Variants of an antibody Fv against the WSC domain of Acropora millepora polycystin-1-related protein

Target WSC domain: VPWLVGCYRYDFDSSIEVSYHLDHAEPFSCVRLCASNESFRYAAVKNGRSCLCLARVEEKNRLNSSFCDVSCSEEMVNFTCGGKNVASVYSTA

Starting Fv, with heavy (HC) and light (LC) chains each numbered sequentially: VH: QITLKESGPTLVKPTQTLTLTCTVSGFSVTRYHVHWIRQPPGKALEWLGVIHFNGGKEYNAAFMSRLTITKDNSKNQVVLTMNNMDPVDTATYYCARLPPGIYSFGYWGQGTLVTVSS VL: DIQMTQSPSSLSASVGDRVTITCKASQDVEYYFAWYQQKPGKAPKLLIYDATNRATGVPDRFSGSGYGTDFTFTISSLQPEDIATYFCQQLFGDPFTFGQGTKLEIK

Here is the predicted structure of the unmutated complex.
């Protein structure tokens, strides 16, 4: 089960290491993709269906979790899939 | 038209549990987060917490030990429960929502004053 | 918690005056910052979001400026219906916190 770390504004610079486009807006797939490489401690879901694999997150970028207001697919009712200029960040562990 | 309306008791005795209901219309609690905010008479607003559209919850640490926020999706209602009320908890209680893509409270209920006294 | 300190706590001005209220955050909140108007017995009304943007339906005489820790709210030409208490709020830190308010009266 994906563990929500928090809602982070994403920065367009070098902290993003790999990105994927998800077939469905759901964090479990993003976590699985990112966990395939032990260097990625975090899986960020944004814009519903974008998945970013991150080695680290910056706590200065953490915002209130209510800013992550984009719902995931209907099957994933207990998870968030980002928001305006923010990503829902999950742990890969 | 988006509306939020708080309902519940207006008088509570010390040590009792407060239960307030926010009934919303014009949007679904399955699509938007709903926040609770209170204002003691003559004092600043205090953010209490939020229930997310997916049922996730986040509380202000100052209230976390006695605060629970739940919701009933089918009734389009959000419920605040606060245990062990004290006279210092006397306040007007609001439910509120962020507009889409705006990180500020643009929709507020009318508020309900809750007095805590013997 | 991030403290929000408003100045002044109250003020009196004449119709047509330019009114300025300031708010200082104890930590950098960038632009995650709002101004609200609250009339007696009513819920707050959002006036300014993201520090500088007027909310829908808010007259041009209301404006906000600032970034980081120092924020200013201005009414360019005070009108009689502007009698209210004005609050600032930060939305950067957890929890969200509000200023103590500035009570505005008309002379």
């Amino acid at each position: 089960v994906p563990w929500l770390v928090g809602c982070y504004r994403y920065d367009f610079d070098s902290s993003i290491e790999v990105s994927y486009h998800l077939d469905h807006a759901e964090p479990f797939s993003c976590v699985r993709l990112c966990a395939s490489n032990e260097s990625f401690r975090y899986a960020a879901v944004k814009n519903g269906r974008s998945c970013l694999c991150l080695a680290r997150v910056e706590e200065k970028n953490r915002l209130n979790s209510s800013f992550c207001d984009v719902s995931c697919s209907e099957e994933m009712v207990n998870f968030t899939c980002g928001g305006k200029n923010v990503a829902s960040v999950y742990s890969t562990a | 038209q988006i509306t939020l309306k708080e309902s519940g008791p207006t008088l509570v005795k010390p040590t009792q549990t407060l239960t307030l209901t926010c009934t919303v219309s014009g949007f679904s609690v399955t699509r938007y987060h709903v926040h609770w905010i209170r204002q003691p008479p003559g004092k600043a607003l205090e953010w209490l917490g939020v229930i997310h559209f997916n049922g996730g919850k986040e509380y202000n640490a100052a209230f976390m030990s006695r605060l629970t926020i739940t919701k009933d999706n089918s009734k389009n209602q959000v419920v605040l429960t606060m245990n062990n009320m004290d006279p210092v908890d006397t306040a007007t209680y609001y439910c509120a929502r962020l507009p889409p893509g705006i990180y500020s409270f643009g929709y507020w209920g009318q508020g309900t004053l809750v007095t805590v006294s013997s | 918690d991030i403290q929000m300190t408003q100045s002044p706590s109250s003020l009196s001005a004449s119709v047509g005056d330019r009114v300025t209220i300031t708010c200082k955050a104890s930590q950098d909140v960038e632009y995650y910052f709002a101004w609200y108007q609250q009339k007696p017995g009513k819920a707050p009304k959002l006036l300014i979001y993201d520090a500088t943007n007027r909310a829908t339906g808010v007259p041009d005489r209301f404006s906000g400026s600032g970034y980081g820790t120092d924020f200013t709210f201005t009414i360019s030409s005070l009108q009689p219906e502007d009698i209210a208490t004005y609050f600032c709020q930060q939305l950067f830190g957890d929890p969200f916190t509000f200023g103590q308010g500035t009570k505005l009266e008309i002379k």

All structures were predicted, and the binding outcomes were computed from their interfaces rather than measured.

Round 1. The HC L98D, LC F96V variant's predicted affinity for the target decreased, and the starting design remained the parent. HC L98 in CDR-H3 had rested against target F67, and LC F96 in CDR-L3 against target N64 and F67. The variant could not be placed reliably. A charge and a smaller side chain probably covered the target's phenyl ring poorly, though neither swap was isolated.

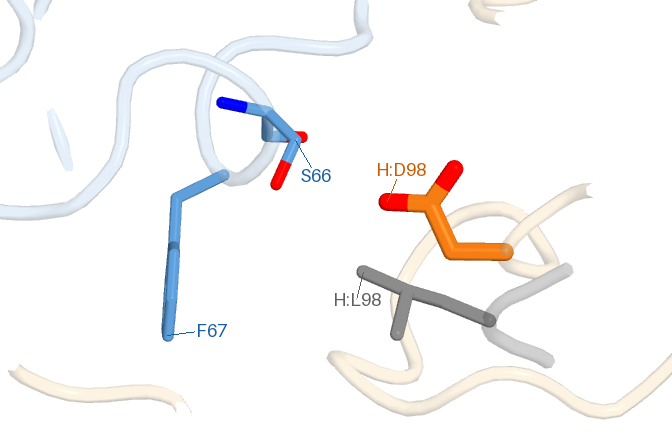
HC L98D near target S66 and F67, with the old side chain gray, the new one orange and target residues blue. Throughout, dashed lines are the polar contacts of just the one model drawn; the text goes by what most predictions agree on, which may be fewer bonds.

Round 2. Variant HC H35N, LC F96Y, modelled against the target, showed a loss in affinity and was dropped. HC H35 in CDR-H1 had only grazed target S66, while LC F96 lay against target N64 and F67. No dependable complex emerged. The added hydroxyl may have fitted badly there, but the asparagine could also have been responsible.

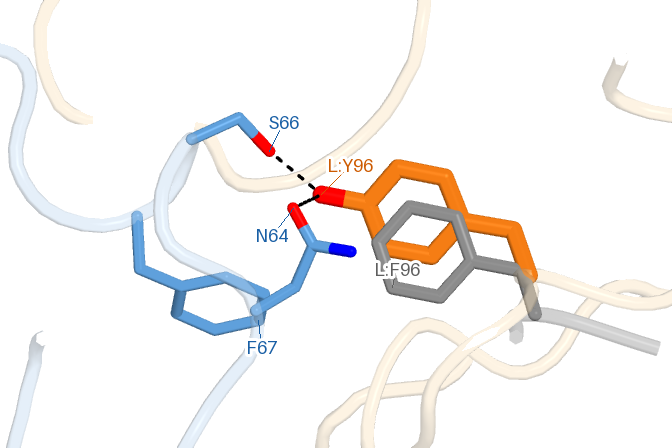
LC F96Y with target N64, S66 and F67.

Round 3. The HC T30A, F53M variant's computed affinity seemed higher than the parent's, and it became the new parent. In CDR-H2, methionine kept phenylalanine's packing against target D69, S71 and T80, but not V70. In CDR-H1, alanine brushed target V77, whereas threonine had made no lasting contact. Hydrogen bonds appeared from HC R31 to target S71 and the C72 backbone, and from the HC G101 backbone to target D69. A flexible side chain may have suited this target loop better than a rigid ring.

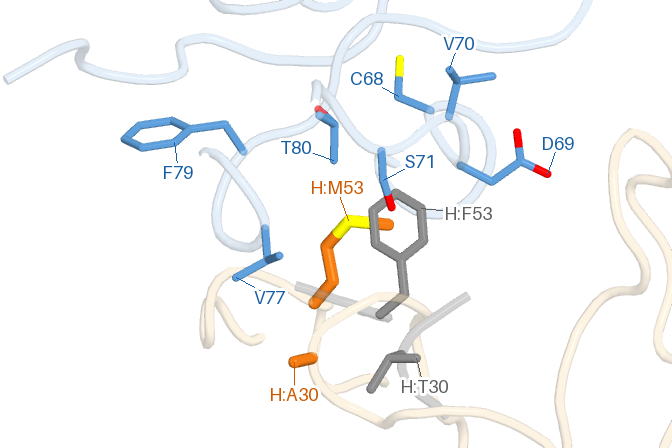
HC F53M and T30A with target D69, V70, S71, V77 and T80.

Round 4. With HC H33E and Y103L applied, predicted binding was greatly reduced, and the parent was kept. HC H33 had contacted target S66 and hydrogen-bonded to the C68 backbone. HC Y103 had contacted target F67 and K84 and hydrogen-bonded to the latter's backbone. The variant's placement was uncertain. An acid near target D69, the loss of the phenol, or both could explain the decline.

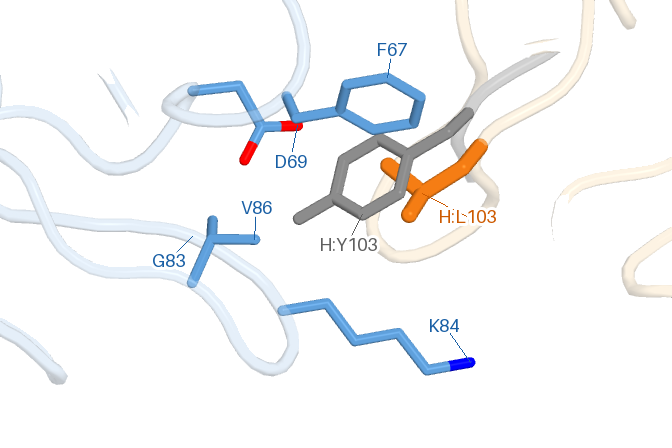
HC Y103L with target F67, D69 and K84.

Round 5. According to the prediction, the HC P100T variant bound no differently from the parent, which was retained. Proline and threonine at this CDR-H3 position both merely skimmed target D69, consistent with a peripheral role.

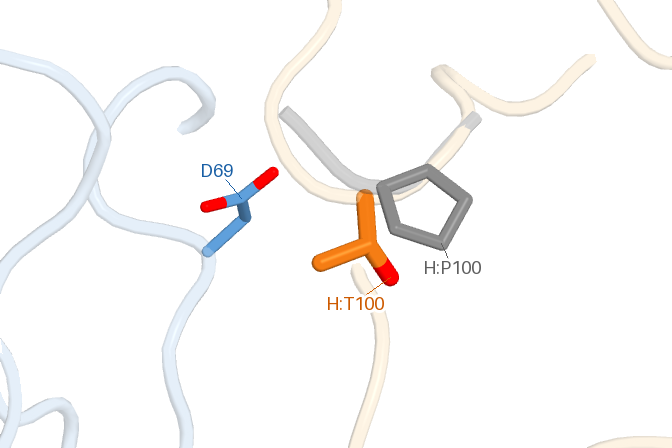
HC P100T beside target D69.

Round 6. With HC H52F and P99D, the Fv was expected to bind about as tightly, so the parent stood. Phenylalanine in CDR-H2 extended histidine's packing on target S65 to S66, while HC position 99 stayed at the fringe of target D69. Elsewhere, LC Y31 gained a hydrogen bond to target N85, but HC R31 lost its bonds to target S71 and C72. Gains and losses may have cancelled.

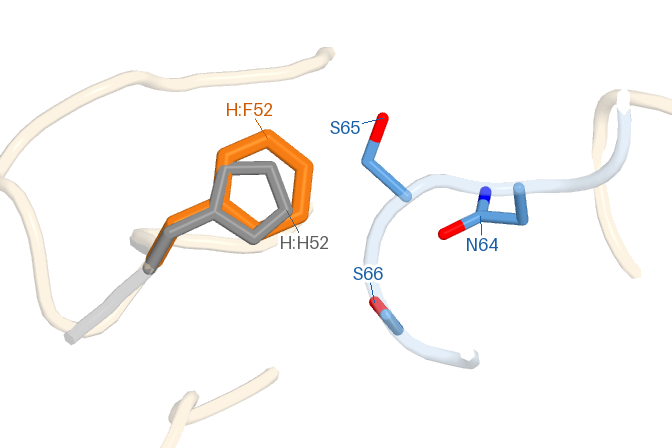
HC H52F with target N64, S65 and S66.

Round 7. The LC F92M variant's predicted affinity was roughly maintained, and the swap was not adopted. The CDR-L3 phenylalanine had leaned on target L63, whereas methionine made only glancing contact with target R9 and L63. Another nonpolar side chain was apparently tolerated despite looser packing.

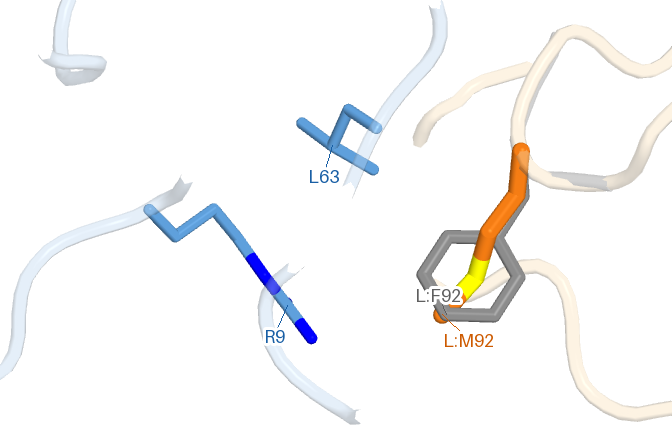
LC F92M with target R9 and L63.

Round 8. Variant HC E58S, LC F92Y showed a large loss in computed affinity and was discarded. HC E58 in CDR-H2 had hydrogen-bonded to target N64 and S65, and LC F92 had covered target L63. No reliable binding mode was found. Serine was probably too short to keep those bonds, and the tyrosine hydroxyl may have added a cost.

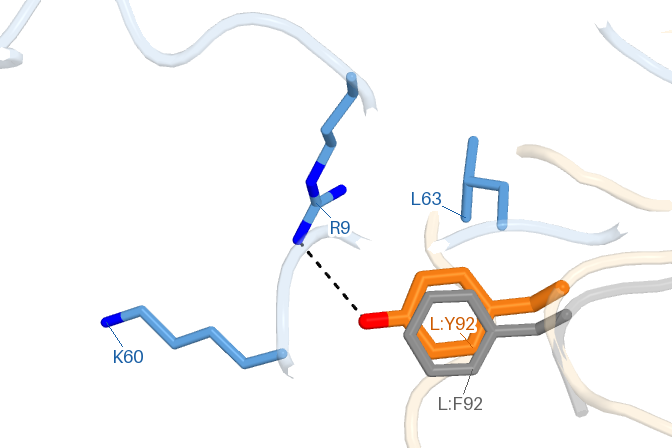
LC F92Y with target R9, K60 and L63.

Round 9. The HC E58N, LC L91W variant's modelled affinity appeared far lower than that of the parent, which stayed. The glutamate bonded to target N64 and S65 was again replaced, while a bulky indole succeeded a CDR-L3 leucine that just reached target F67. Lost reach and crowding were both plausible, but no trustworthy structure distinguished them.

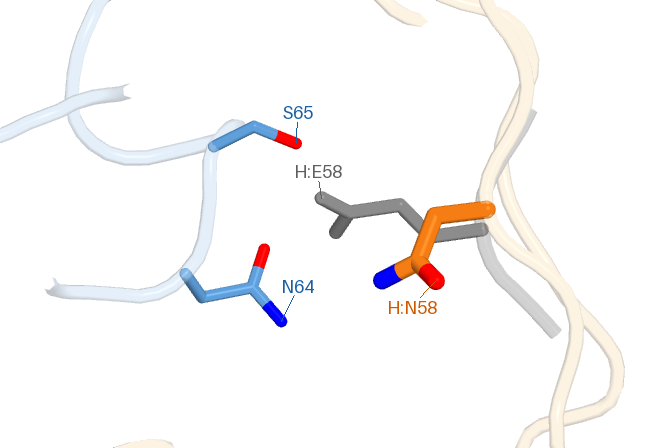
HC E58N with target N64 and S65.

Round 10. With HC M53F applied, binding was predicted to be reduced, so methionine stayed. The restored ring met target D69, S71 and T80, as methionine had, and added F79, so its own contacts did not explain the loss. This single reversal nevertheless showed that methionine was favored when HC A30 was held constant.

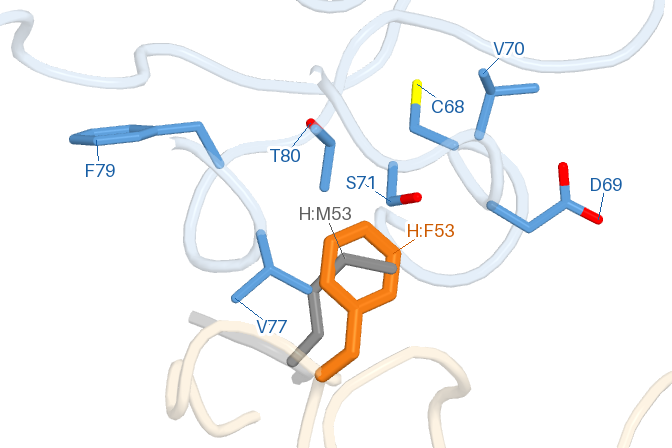
HC M53F with target D69, S71, F79 and T80.

Round 11. According to the prediction, the HC H52L, P100T variant bound far better than the parent and replaced it. Leucine lay against target S65 and S66 in the short helix, where histidine had packed only against S65. Threonine, like proline, scarcely reached target D69. Because HC P100T alone had been neutral, leucine was the likelier cause, alone or in combination. Phenylalanine had reached the same serines without benefit when paired with HC P99D, so a compact aliphatic shape may have mattered.

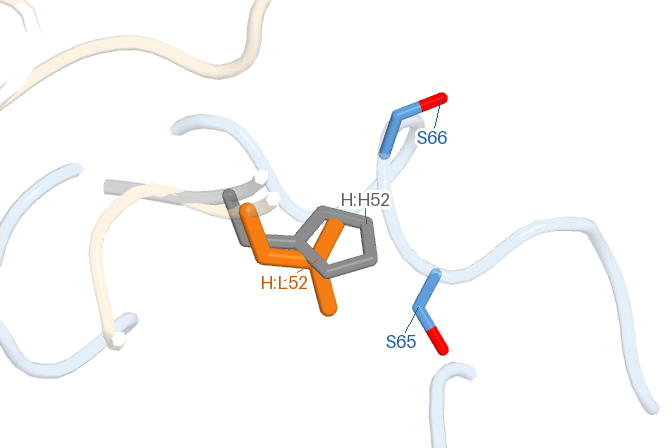
HC H52L with target S65 and S66.

Round 12. With HC Y103W, the Fv was expected to bind about as tightly, and the parent was unchanged. Tryptophan kept the packing against target F67 and K84 and spread onto L63 and V86, but lost tyrosine's hydrogen bond to the K84 backbone. The wider nonpolar contact perhaps made up for that bond.

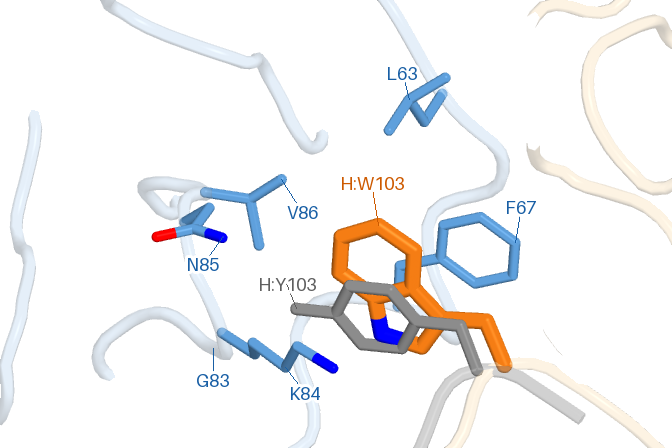
HC Y103W with target L63, F67, K84 and V86.

Round 13. The LC F96H variant's predicted affinity decreased sharply, and the swap was rejected. Histidine still met target N64 but no longer packed against F67, and HC H35 and L98 lost contacts with target S66. Together with the valine and tyrosine variants, this single swap suggested that the site preferred a fully nonpolar ring.

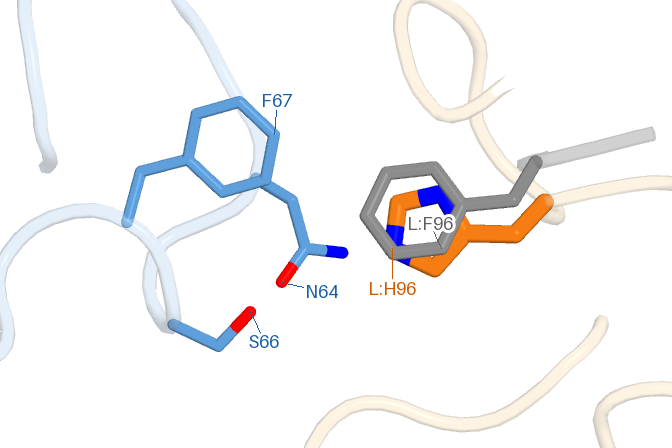
LC F96H with target N64, S66 and F67.

Round 14. Variant HC A30T, Y103H, modelled against the target, lost affinity and was set aside. Threonine gained a main-chain hydrogen bond with target N78, which alanine had only brushed. Histidine kept tyrosine's contact with target F67 but neither packed against nor bonded to K84. That loss was a plausible cause, although the swaps were not separated.

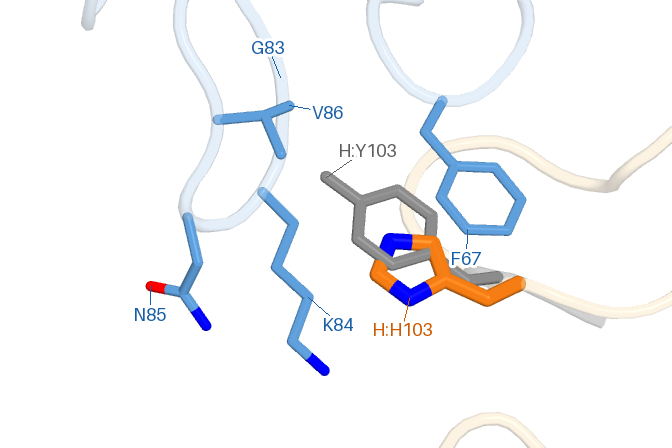
HC Y103H with target F67 and K84.

Round 15. With LC F33L and F92Y applied, computed binding was reduced, and neither swap was kept. LC position 33 in CDR-L1 had no stable target contact before or after. Tyrosine stayed on target L63 but exchanged packing against R9 for a hydrogen bond to the K60 backbone. Either that exchange was unfavorable or the leucine may have indirectly unsettled its loop.

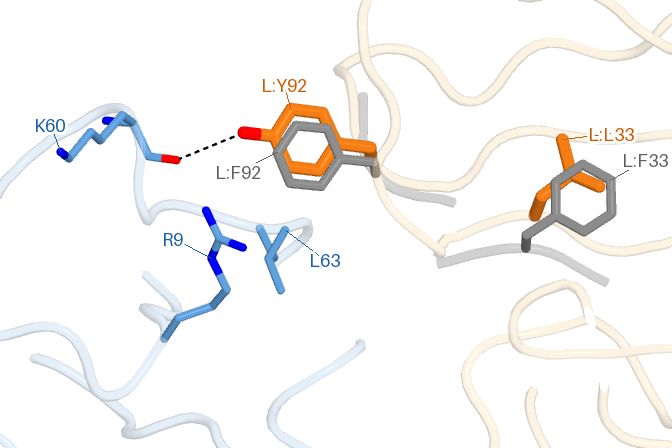
LC F92Y and F33L with target R9, K60 and L63.

Round 16. The HC G56D variant's predicted affinity seemed higher than the parent's, and it was carried forward. Glycine in CDR-H2 had made no persistent contact, and aspartate only grazed target L4. The contacts did not explain the gain; replacing glycine might have stiffened the loop.

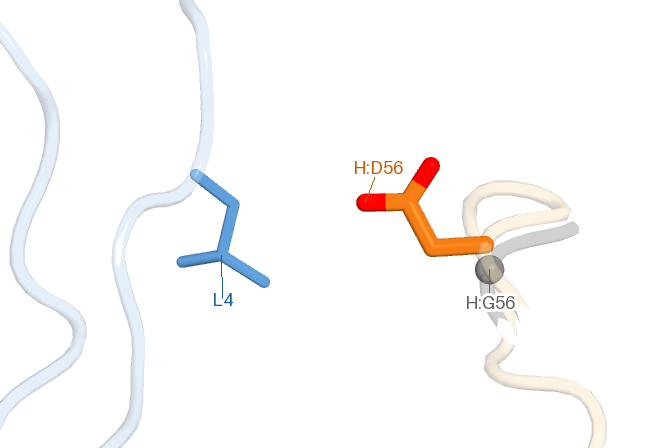
HC G56D beside target L4.

Round 17. According to the prediction, the LC L91Q variant bound much like the parent, which was retained. Both side chains lay against target F67, glutamine perhaps through its methylenes. HC E58 gained a hydrogen bond to target N64, while HC L98 lost its packing against target S66 and F67, part of a rearrangement that apparently balanced out.

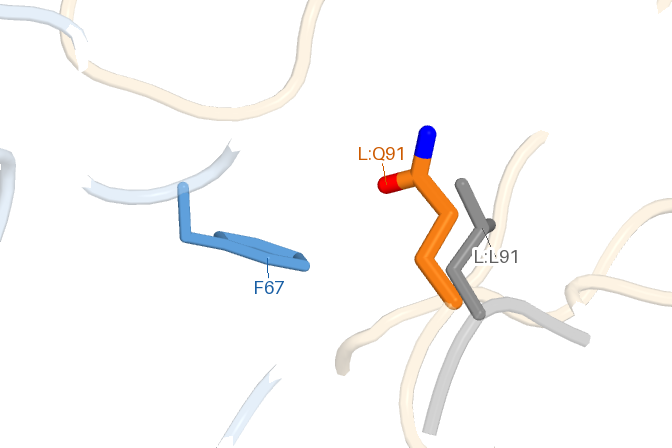
LC L91Q beside target F67.

The best design was the round 16 variant, which carried HC T30A, H52L, F53M, G56D and P100T and was predicted to bind far better than the start.

Final Fv: VH: QITLKESGPTLVKPTQTLTLTCTVSGFSVARYHVHWIRQPPGKALEWLGVILMNGDKEYNAAFMSRLTITKDNSKNQVVLTMNNMDPVDTATYYCARLPTGIYSFGYWGQGTLVTVSS VL: DIQMTQSPSSLSASVGDRVTITCKASQDVEYYFAWYQQKPGKAPKLLIYDATNRATGVPDRFSGSGYGTDFTFTISSLQPEDIATYFCQQLFGDPFTFGQGTKLEIK

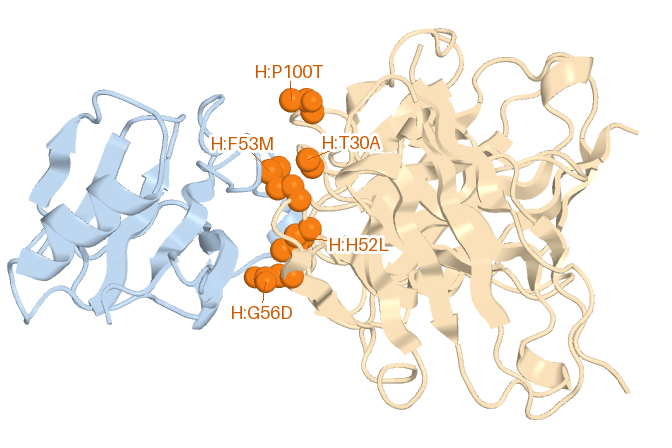
The final complex, with the target pale blue, the Fv pale orange and side chains that differ from the start as orange spheres.

Overall, the predictions favored a largely nonpolar enclosure of target F67, formed by HC L98 and Y103 and LC Y32, L91 and F96. Phenylalanine was preferred at LC 96 and a large aromatic reaching target K84 at HC 103, whereas LC 91 tolerated glutamine and LC 92, beside target L63, tolerated methionine. In CDR-H2, they favored leucine at HC 52 against the helical serines, methionine at HC 53 along the target's D69 to T80 loop, aspartate at HC 56, and glutamate at HC 58 bonded to target S65. The final model also held hydrogen bonds from HC H33 and H35 to target C68 and S66, and untested salt bridges from LC E30 and D50 to target R9 and K84, respectively. Histidine at LC 96 and phenylalanine at HC 53 were disfavored on their own. Acids at HC 33 or 98, shorter residues at HC 58 or 103, tryptophan at LC 91, tyrosine at LC 92, and valine or tyrosine at LC 96 also appeared best avoided, though only on the evidence of paired swaps.